Designing a nanobody against Hfq

The surface this nanobody covers on Hfq, the bacterial RNA-binding protein, runs from a helix across neighbouring β-strands to a proline-rich loop near the C-terminus. All structures and outcomes here are computed rather than measured, so read every effect on binding as a prediction.

Target sequence: MAKGQSLQDPFLNTLRKEHIPVAIYLVNGIKLQGQIESFDQFVILLKNTVSQMVYKHAISTVVPTRPFSILPPSE

Starting nanobody: QVQLQESGGGLVQPGGSLRLSCAASGFTSDIAILSWVRQAPGEGREWVSYISTAVGETYYADSVKGRFTIARDNVKNTLYLLMDSLKSDDTAVYYCARQLVRWSIRHGYVNEEVWGQGTQVTVSS

Numbering is sequential along each chain and follows no antibody scheme. Target residues are labelled Hfq, and all others belong to the nanobody, whose binding loops are CDR1, CDR2 and CDR3. Each variant is built on and compared with the baseline, the best design so far.

1. Problem: Tyr50 in CDR2 rests against Hfq Arg66 and Pro67. Does binding survive p.Tyr50Arg intact? Solution: No, it is predicted to weaken, and the starting design stays. No reliable bound structure emerges. Aromatic rings stack well on proline, and arginine probably gives up that fit while bringing a positive charge near Hfq Arg66.

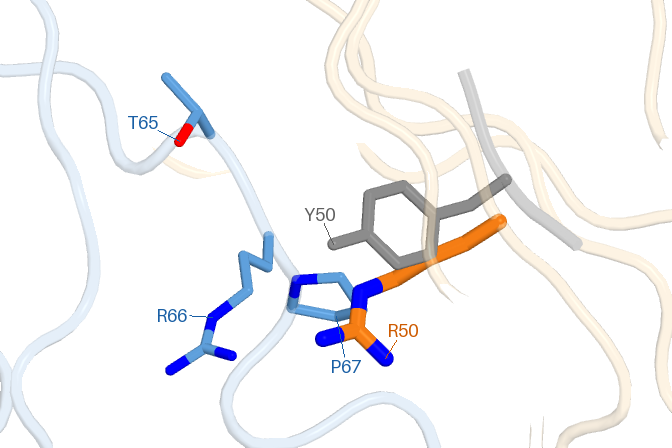
Close-up of p.Tyr50Arg, with the old side chain in gray, the new one in orange, and Hfq Thr65, Arg66 and Pro67 in blue. Throughout, dashed lines are the polar contacts of just the one model drawn; the text follows the consensus of the predictions, so the two can differ.

2. Problem: Ser52 in CDR2 touches Hfq Thr65, and Tyr109 in CDR3 touches Hfq Phe11 on the helix. Is complex formation favoured or disfavoured by p.Ser52Thr with p.Tyr109Phe? Solution: Disfavoured, according to the prediction. The modelled complex is too uncertain to show whether threonine's added methyl group, tyrosine's lost hydroxyl or both are responsible.

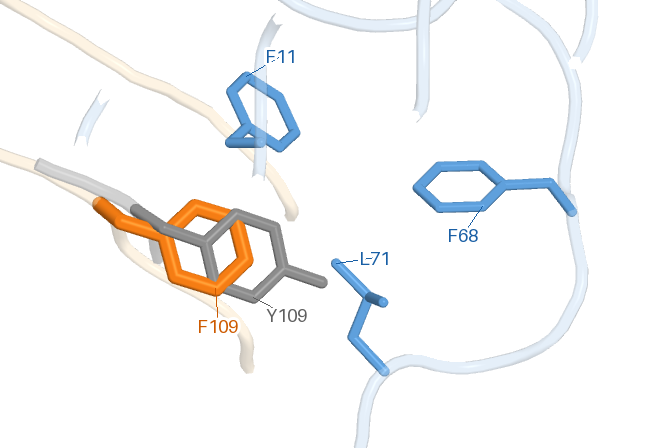
Close-up of p.Tyr109Phe with Hfq Phe11, Phe68 and Leu71.

3. Problem: On its own, p.Tyr109Asn replaces the ring against Hfq Phe11 with a small amide. How should this variant rank against the baseline? Solution: Above it in predicted binding, so Asn109 is carried forward. It still touches Hfq Phe11. Arg102 eases off Hfq Thr61, while Trp103 gains a backbone hydrogen bond to that residue and contacts with Hfq Lys56 and Ile59. The smaller side chain may let CDR3 settle more comfortably.

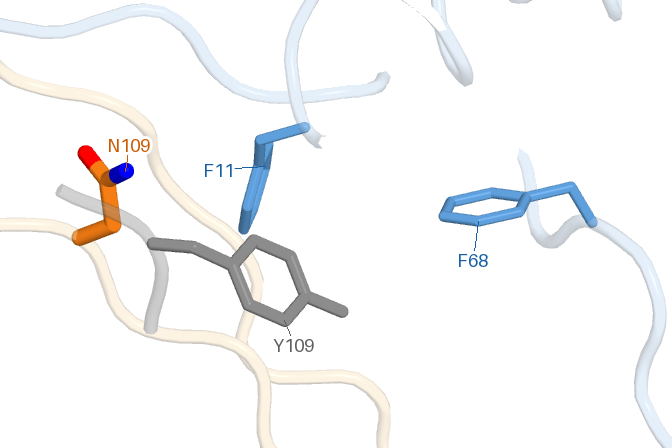
Close-up of p.Tyr109Asn with Hfq Phe11 and Phe68.

4. Problem: Tyr50 lies against Hfq Arg66 and Pro67, and Arg106 in CDR3 hydrogen-bonds to the backbone of Hfq His57. Does binding survive p.Tyr50Arg with p.Arg106Asn intact? Solution: No, it is predicted to weaken sharply. There is no dependable structure to inspect. Losing the ring and shortening a hydrogen-bond donor could both hurt, but their shares are unclear.

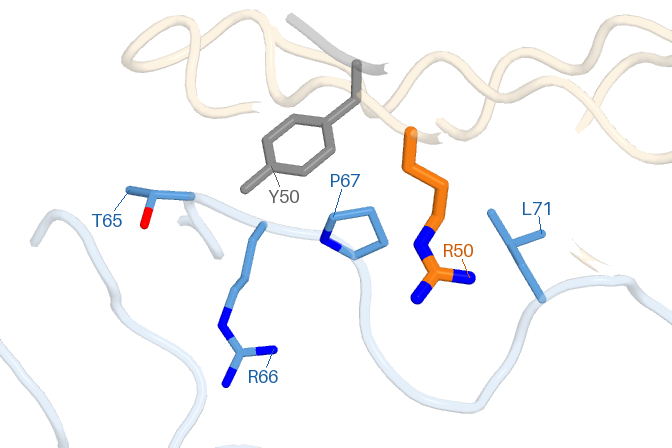
Close-up of p.Tyr50Arg with Hfq Thr65, Arg66, Pro67 and Leu71.

5. Problem: The backbone of Ala54 in CDR2 hydrogen-bonds to Hfq Tyr25 and Lys31. Is complex formation favoured or disfavoured by p.Ala54Val? Solution: Strongly disfavoured in the prediction. Valine touches Hfq Tyr25, Val63 and Thr65, but the hydrogen bond to Hfq Tyr25 disappears, as does Trp103's to Hfq Thr61. The branched side chain seems to gain contact at the expense of backbone placement.

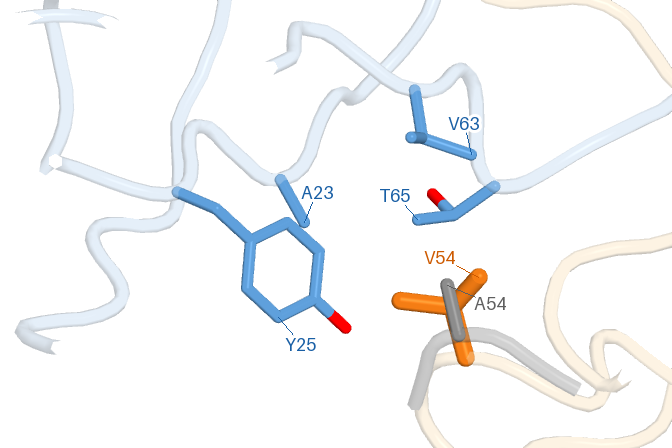
Close-up of p.Ala54Val with Hfq Ala23, Tyr25, Val63 and Thr65.

6. Problem: Arg102 in CDR3 only grazes Hfq Phe11 and the strand from Hfq Thr61 to Val63. How should p.Arg102Lys rank against the baseline? Solution: Below it in computed binding. Lysine settles against Hfq Thr61, but the hydrogen bonds from Trp103 to Hfq Thr61 and from Arg106 to Hfq His57 are lost. Keeping the charge is apparently not enough to preserve the loop's arrangement.

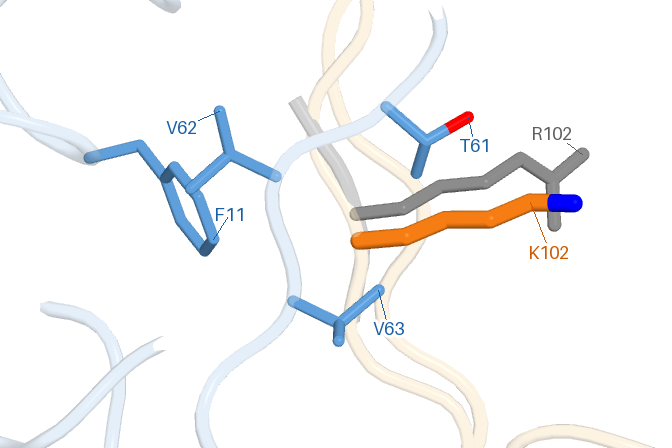
Close-up of p.Arg102Lys with Hfq Phe11, Thr61, Val62 and Val63.

7. Problem: Arg106 donates a hydrogen bond to the backbone of Hfq His57. Does binding survive p.Arg106Gln intact? Solution: No, it is expected to weaken. Glutamine finds no lasting partner on the target, Trp103 loses contact with Hfq Ile59, and Asn111 leaves Hfq Phe11. A shorter, neutral side chain probably cannot tether this part of CDR3.

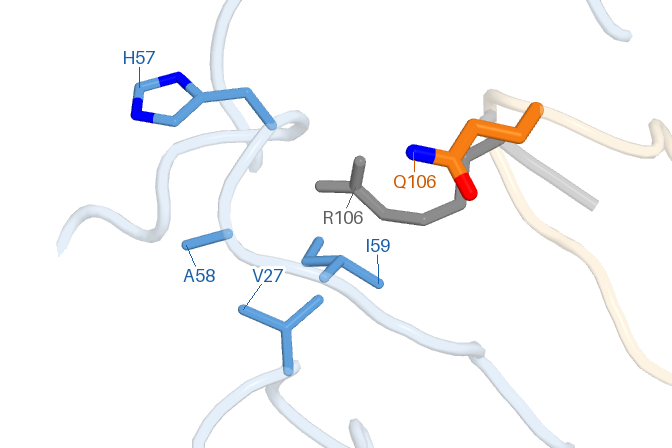
Close-up of p.Arg106Gln with Hfq Val27, His57, Ala58 and Ile59.

8. Problem: Trp103 in CDR3 nestles among Hfq Phe11, Leu12, Lys56, Ile59 and Val62, hydrogen-bonding to Hfq Asp9 and, through its backbone, to Hfq Thr61 and Val62. Is complex formation favoured or disfavoured by p.Trp103Ile? Solution: Disfavoured, as modelled. Isoleucine retains only the interactions with Hfq Phe11, Leu12 and Val62, and Ser104 loses its hydrogen bond to the Hfq Ser60 backbone. Hydrophobicity alone seems a poor replacement for tryptophan's broad ring and NH donor.

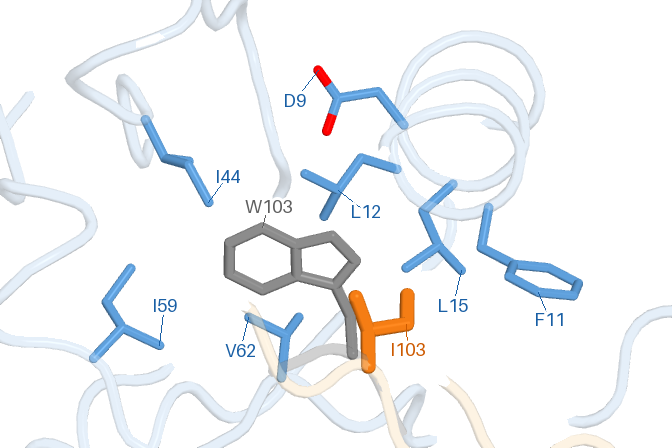
Close-up of p.Trp103Ile with Hfq Asp9, Phe11, Leu12, Ile59 and Val62.

9. Problem: Ala54 hydrogen-bonds to Hfq Tyr25 and Lys31, while Val101 in CDR3 touches Hfq Phe11 and Pro64. How should p.Ala54Val with p.Val101Leu rank against the baseline? Solution: Below it in predicted binding. Val54 touches Hfq Tyr25 and Val63 but lacks alanine's hydrogen bonds. Leu101 keeps the old contacts and adds Hfq Phe68 and Ile70. The setback is milder than with p.Ala54Val alone, suggesting that the larger residue at 101 partly compensates.

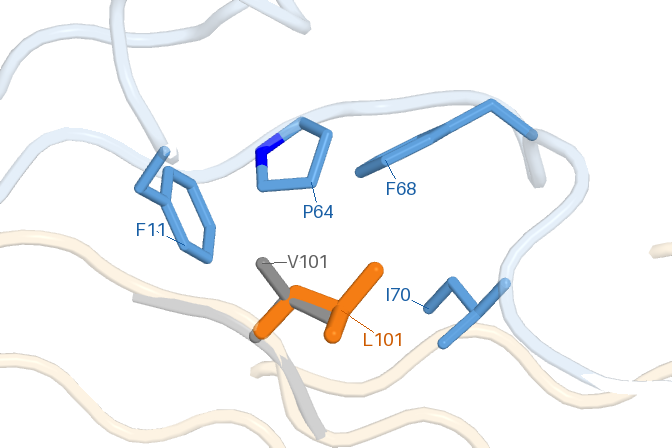
Close-up of p.Val101Leu with Hfq Phe11, Pro64, Phe68 and Ile70.

10. Problem: Asn109 sits against Hfq Phe11. Does binding survive p.Asn109Phe intact? Solution: No, modelled binding weakens. Phenylalanine keeps that contact, Arg102 meets Hfq Thr61 and Val63, and Ile105 gains a backbone hydrogen bond with Hfq Ser60. However, Trp103 loses its interactions with Hfq Leu12, Lys56 and Thr61. As with tyrosine, a ring at 109 appears to compromise the tryptophan's fit.

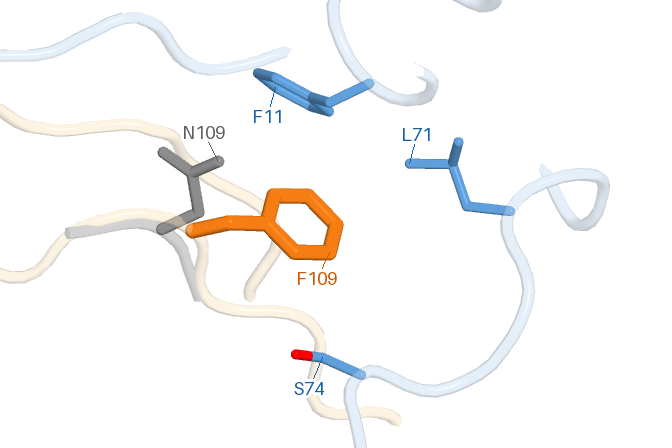
Close-up of p.Asn109Phe with Hfq Phe11, Leu71 and Ser74.

11. Problem: Gln99 in CDR3 hydrogen-bonds to the backbone of Hfq Phe68. Is complex formation favoured or disfavoured by p.Gln99Leu? Solution: It is predicted to be disfavoured. Leucine touches Hfq Pro67, but its side chain cannot hydrogen-bond. Ser104, Arg106 and Asn111 also lose target interactions, so the amide may help position the wider loop.

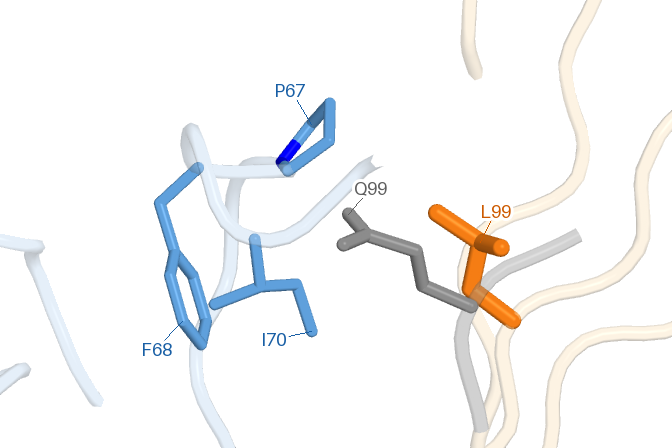
Close-up of p.Gln99Leu with Hfq Pro67, Phe68 and Ile70.

12. Problem: Ser52 lies against Hfq Thr65, where the strand gives way to the loop. How should p.Ser52Tyr rank against the baseline? Solution: Far below it in predicted binding. The nanobody cannot be placed with confidence. A plausible explanation is that a space suited to serine has no room for an aromatic ring.

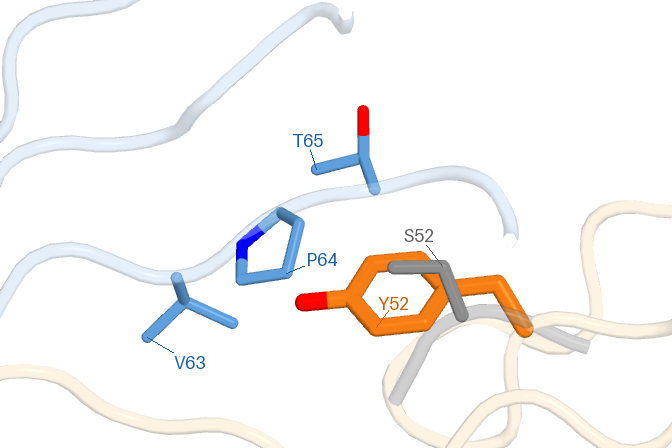
Close-up of p.Ser52Tyr with Hfq Val63, Pro64 and Thr65.

13. Problem: Val110 in CDR3 just brushes Hfq Phe11. Does binding survive p.Val110Leu intact? Solution: No, computed binding weakens. Leucine makes no persistent target contact, Ser104 and Arg106 lose their hydrogen bonds to the Hfq backbone, and Asn111 leaves Hfq Phe11. The effect is probably indirect, acting through loop shape.

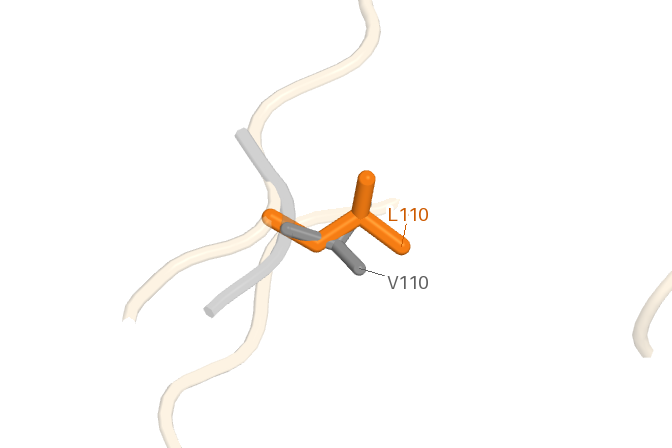
Close-up of p.Val110Leu, with no Hfq residue near enough to draw.

14. Problem: Arg102 lightly contacts Hfq Phe11, Thr61, Val62 and Val63. Is complex formation favoured or disfavoured by p.Arg102Pro? Solution: Heavily disfavoured in the prediction. No trustworthy complex is available, but proline restricts the backbone and removes its NH group, which could disturb the pairing of neighbouring Trp103 with the Hfq strand.

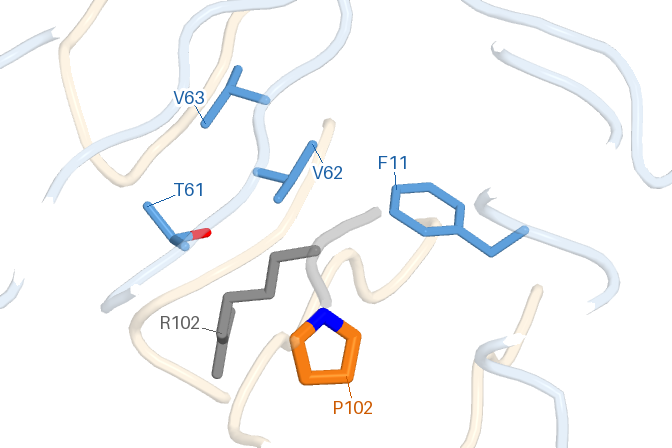
Close-up of p.Arg102Pro with Hfq Phe11, Thr61, Val62 and Val63.

15. Problem: With p.Ser52His, a polar ring replaces the serine beside Hfq Thr65. How should this variant rank against the baseline? Solution: Far below it in expected binding. The bound arrangement is uncertain. Since histidine and tyrosine can both hydrogen-bond, their shared difficulty is more likely size.

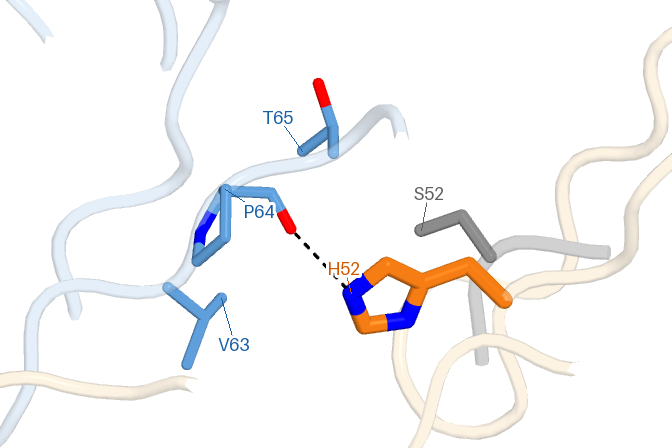
Close-up of p.Ser52His with Hfq Val63, Pro64 and Thr65.

16. Problem: Ile31 in CDR1 covers Hfq Tyr25 and Val63, and Val101 meets Hfq Phe11 and Pro64. Does binding survive p.Ile31Tyr with p.Val101Tyr intact? Solution: Yes, and it is predicted to improve, so both substitutions join the baseline. The tyrosines keep those contacts, and Tyr101 adds Hfq Phe68. Arg102 settles onto Hfq Thr61 and Val63, although Trp103 loses its bond to Hfq Thr61 and Asn111 leaves Hfq Phe11. Broader rings may cover these largely hydrophobic patches better, but neither substitution can be credited separately.

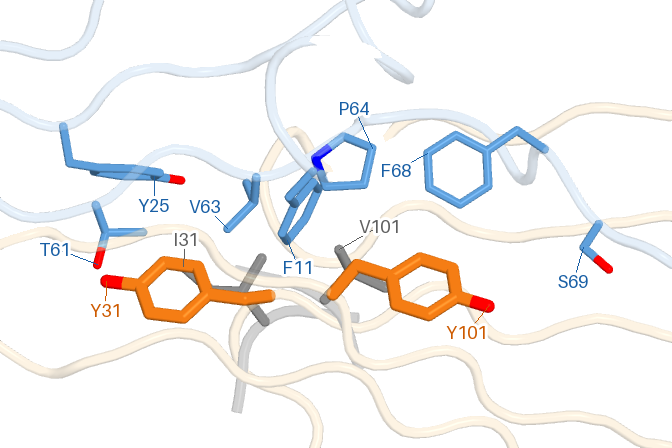
Close-up of p.Ile31Tyr and p.Val101Tyr with Hfq Phe11, Tyr25, Val63, Pro64 and Phe68.

17. Problem: Glu113 in CDR3 makes only glancing contact with Hfq Ser69. Is complex formation favoured or disfavoured by p.Glu113Ile? Solution: Favoured in the prediction, and Ile113 is kept. It has no stable target contact itself. Elsewhere, Tyr101 reaches Hfq Leu15 and hydrogen-bonds to the Hfq Phe11 backbone, Ala54's backbone bond to Hfq Lys31 is re-established, and Gln99 loses a contact with Hfq Pro67. The benefit looks indirect, and the contacts do not reveal how it arises.

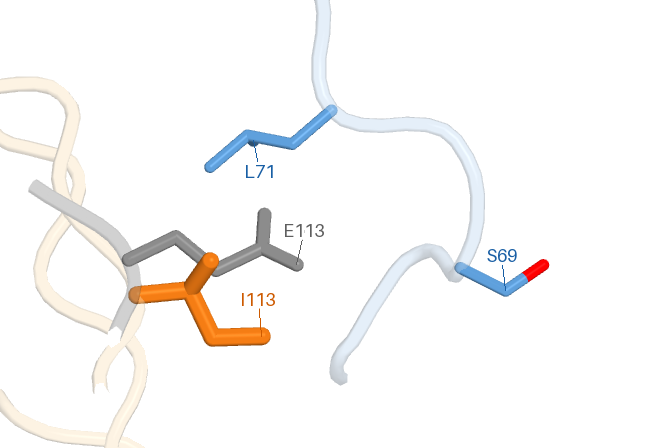
Close-up of p.Glu113Ile with Hfq Ser69 and Leu71.

The best design of the series combines p.Ile31Tyr, p.Val101Tyr, p.Tyr109Asn and p.Glu113Ile, and its predicted binding ranks far above that of the start.

Final nanobody: QVQLQESGGGLVQPGGSLRLSCAASGFTSDYAILSWVRQAPGEGREWVSYISTAVGETYYADSVKGRFTIARDNVKNTLYLLMDSLKSDDTAVYYCARQLYRWSIRHGNVNEIVWGQGTQVTVSS

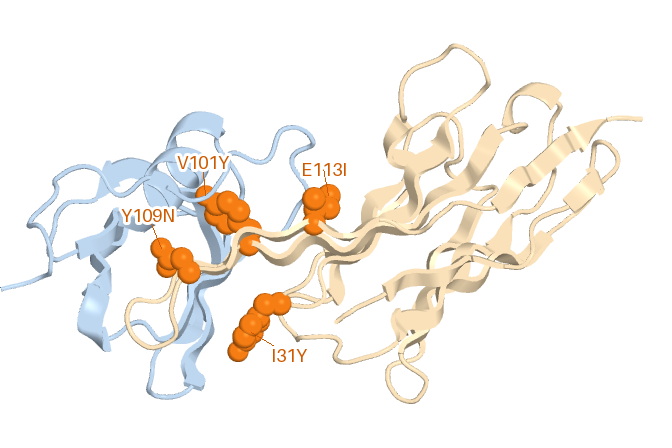
The whole final complex, with Hfq in pale blue, the nanobody in pale orange and the side chains that differ from the start as orange spheres.

So what does Hfq want from a binder? The predictions favour aromatic coverage of the hydrophobic surface around Hfq Phe11, together with backbone pairing at Hfq Val62. Trp103 supplies both and also hydrogen-bonds to Hfq Asp9. Tyr101 and Tyr31 are favoured as a pair, the former bridging the target's helix and loop, the latter lying across its strands. Tyr50, alongside Ile33 and framework Trp47, covers Hfq Pro67.

Around these rings, the predictions favour small residues: Ser52 beside Hfq Thr65, Ala54 with its backbone bonded to Hfq Tyr25 and Lys31, and Asn109 beside Hfq Phe11. They also favour keeping the long polar side chains of Gln99, Arg102 and Arg106, although in the final model these rest against Hfq Leu71, the strand at Hfq Thr61 and Val63, and Hfq Val27, respectively, so no particular hydrogen bond fully explains their value. At the margin, they prefer valine to leucine at 110 and isoleucine to glutamate at 113.

The largest predicted penalties for single substitutions come from a ring at 52, valine at 54 and proline at 102. Arginine at 50, isoleucine at 103 and an aromatic residue at 109 are also worth avoiding.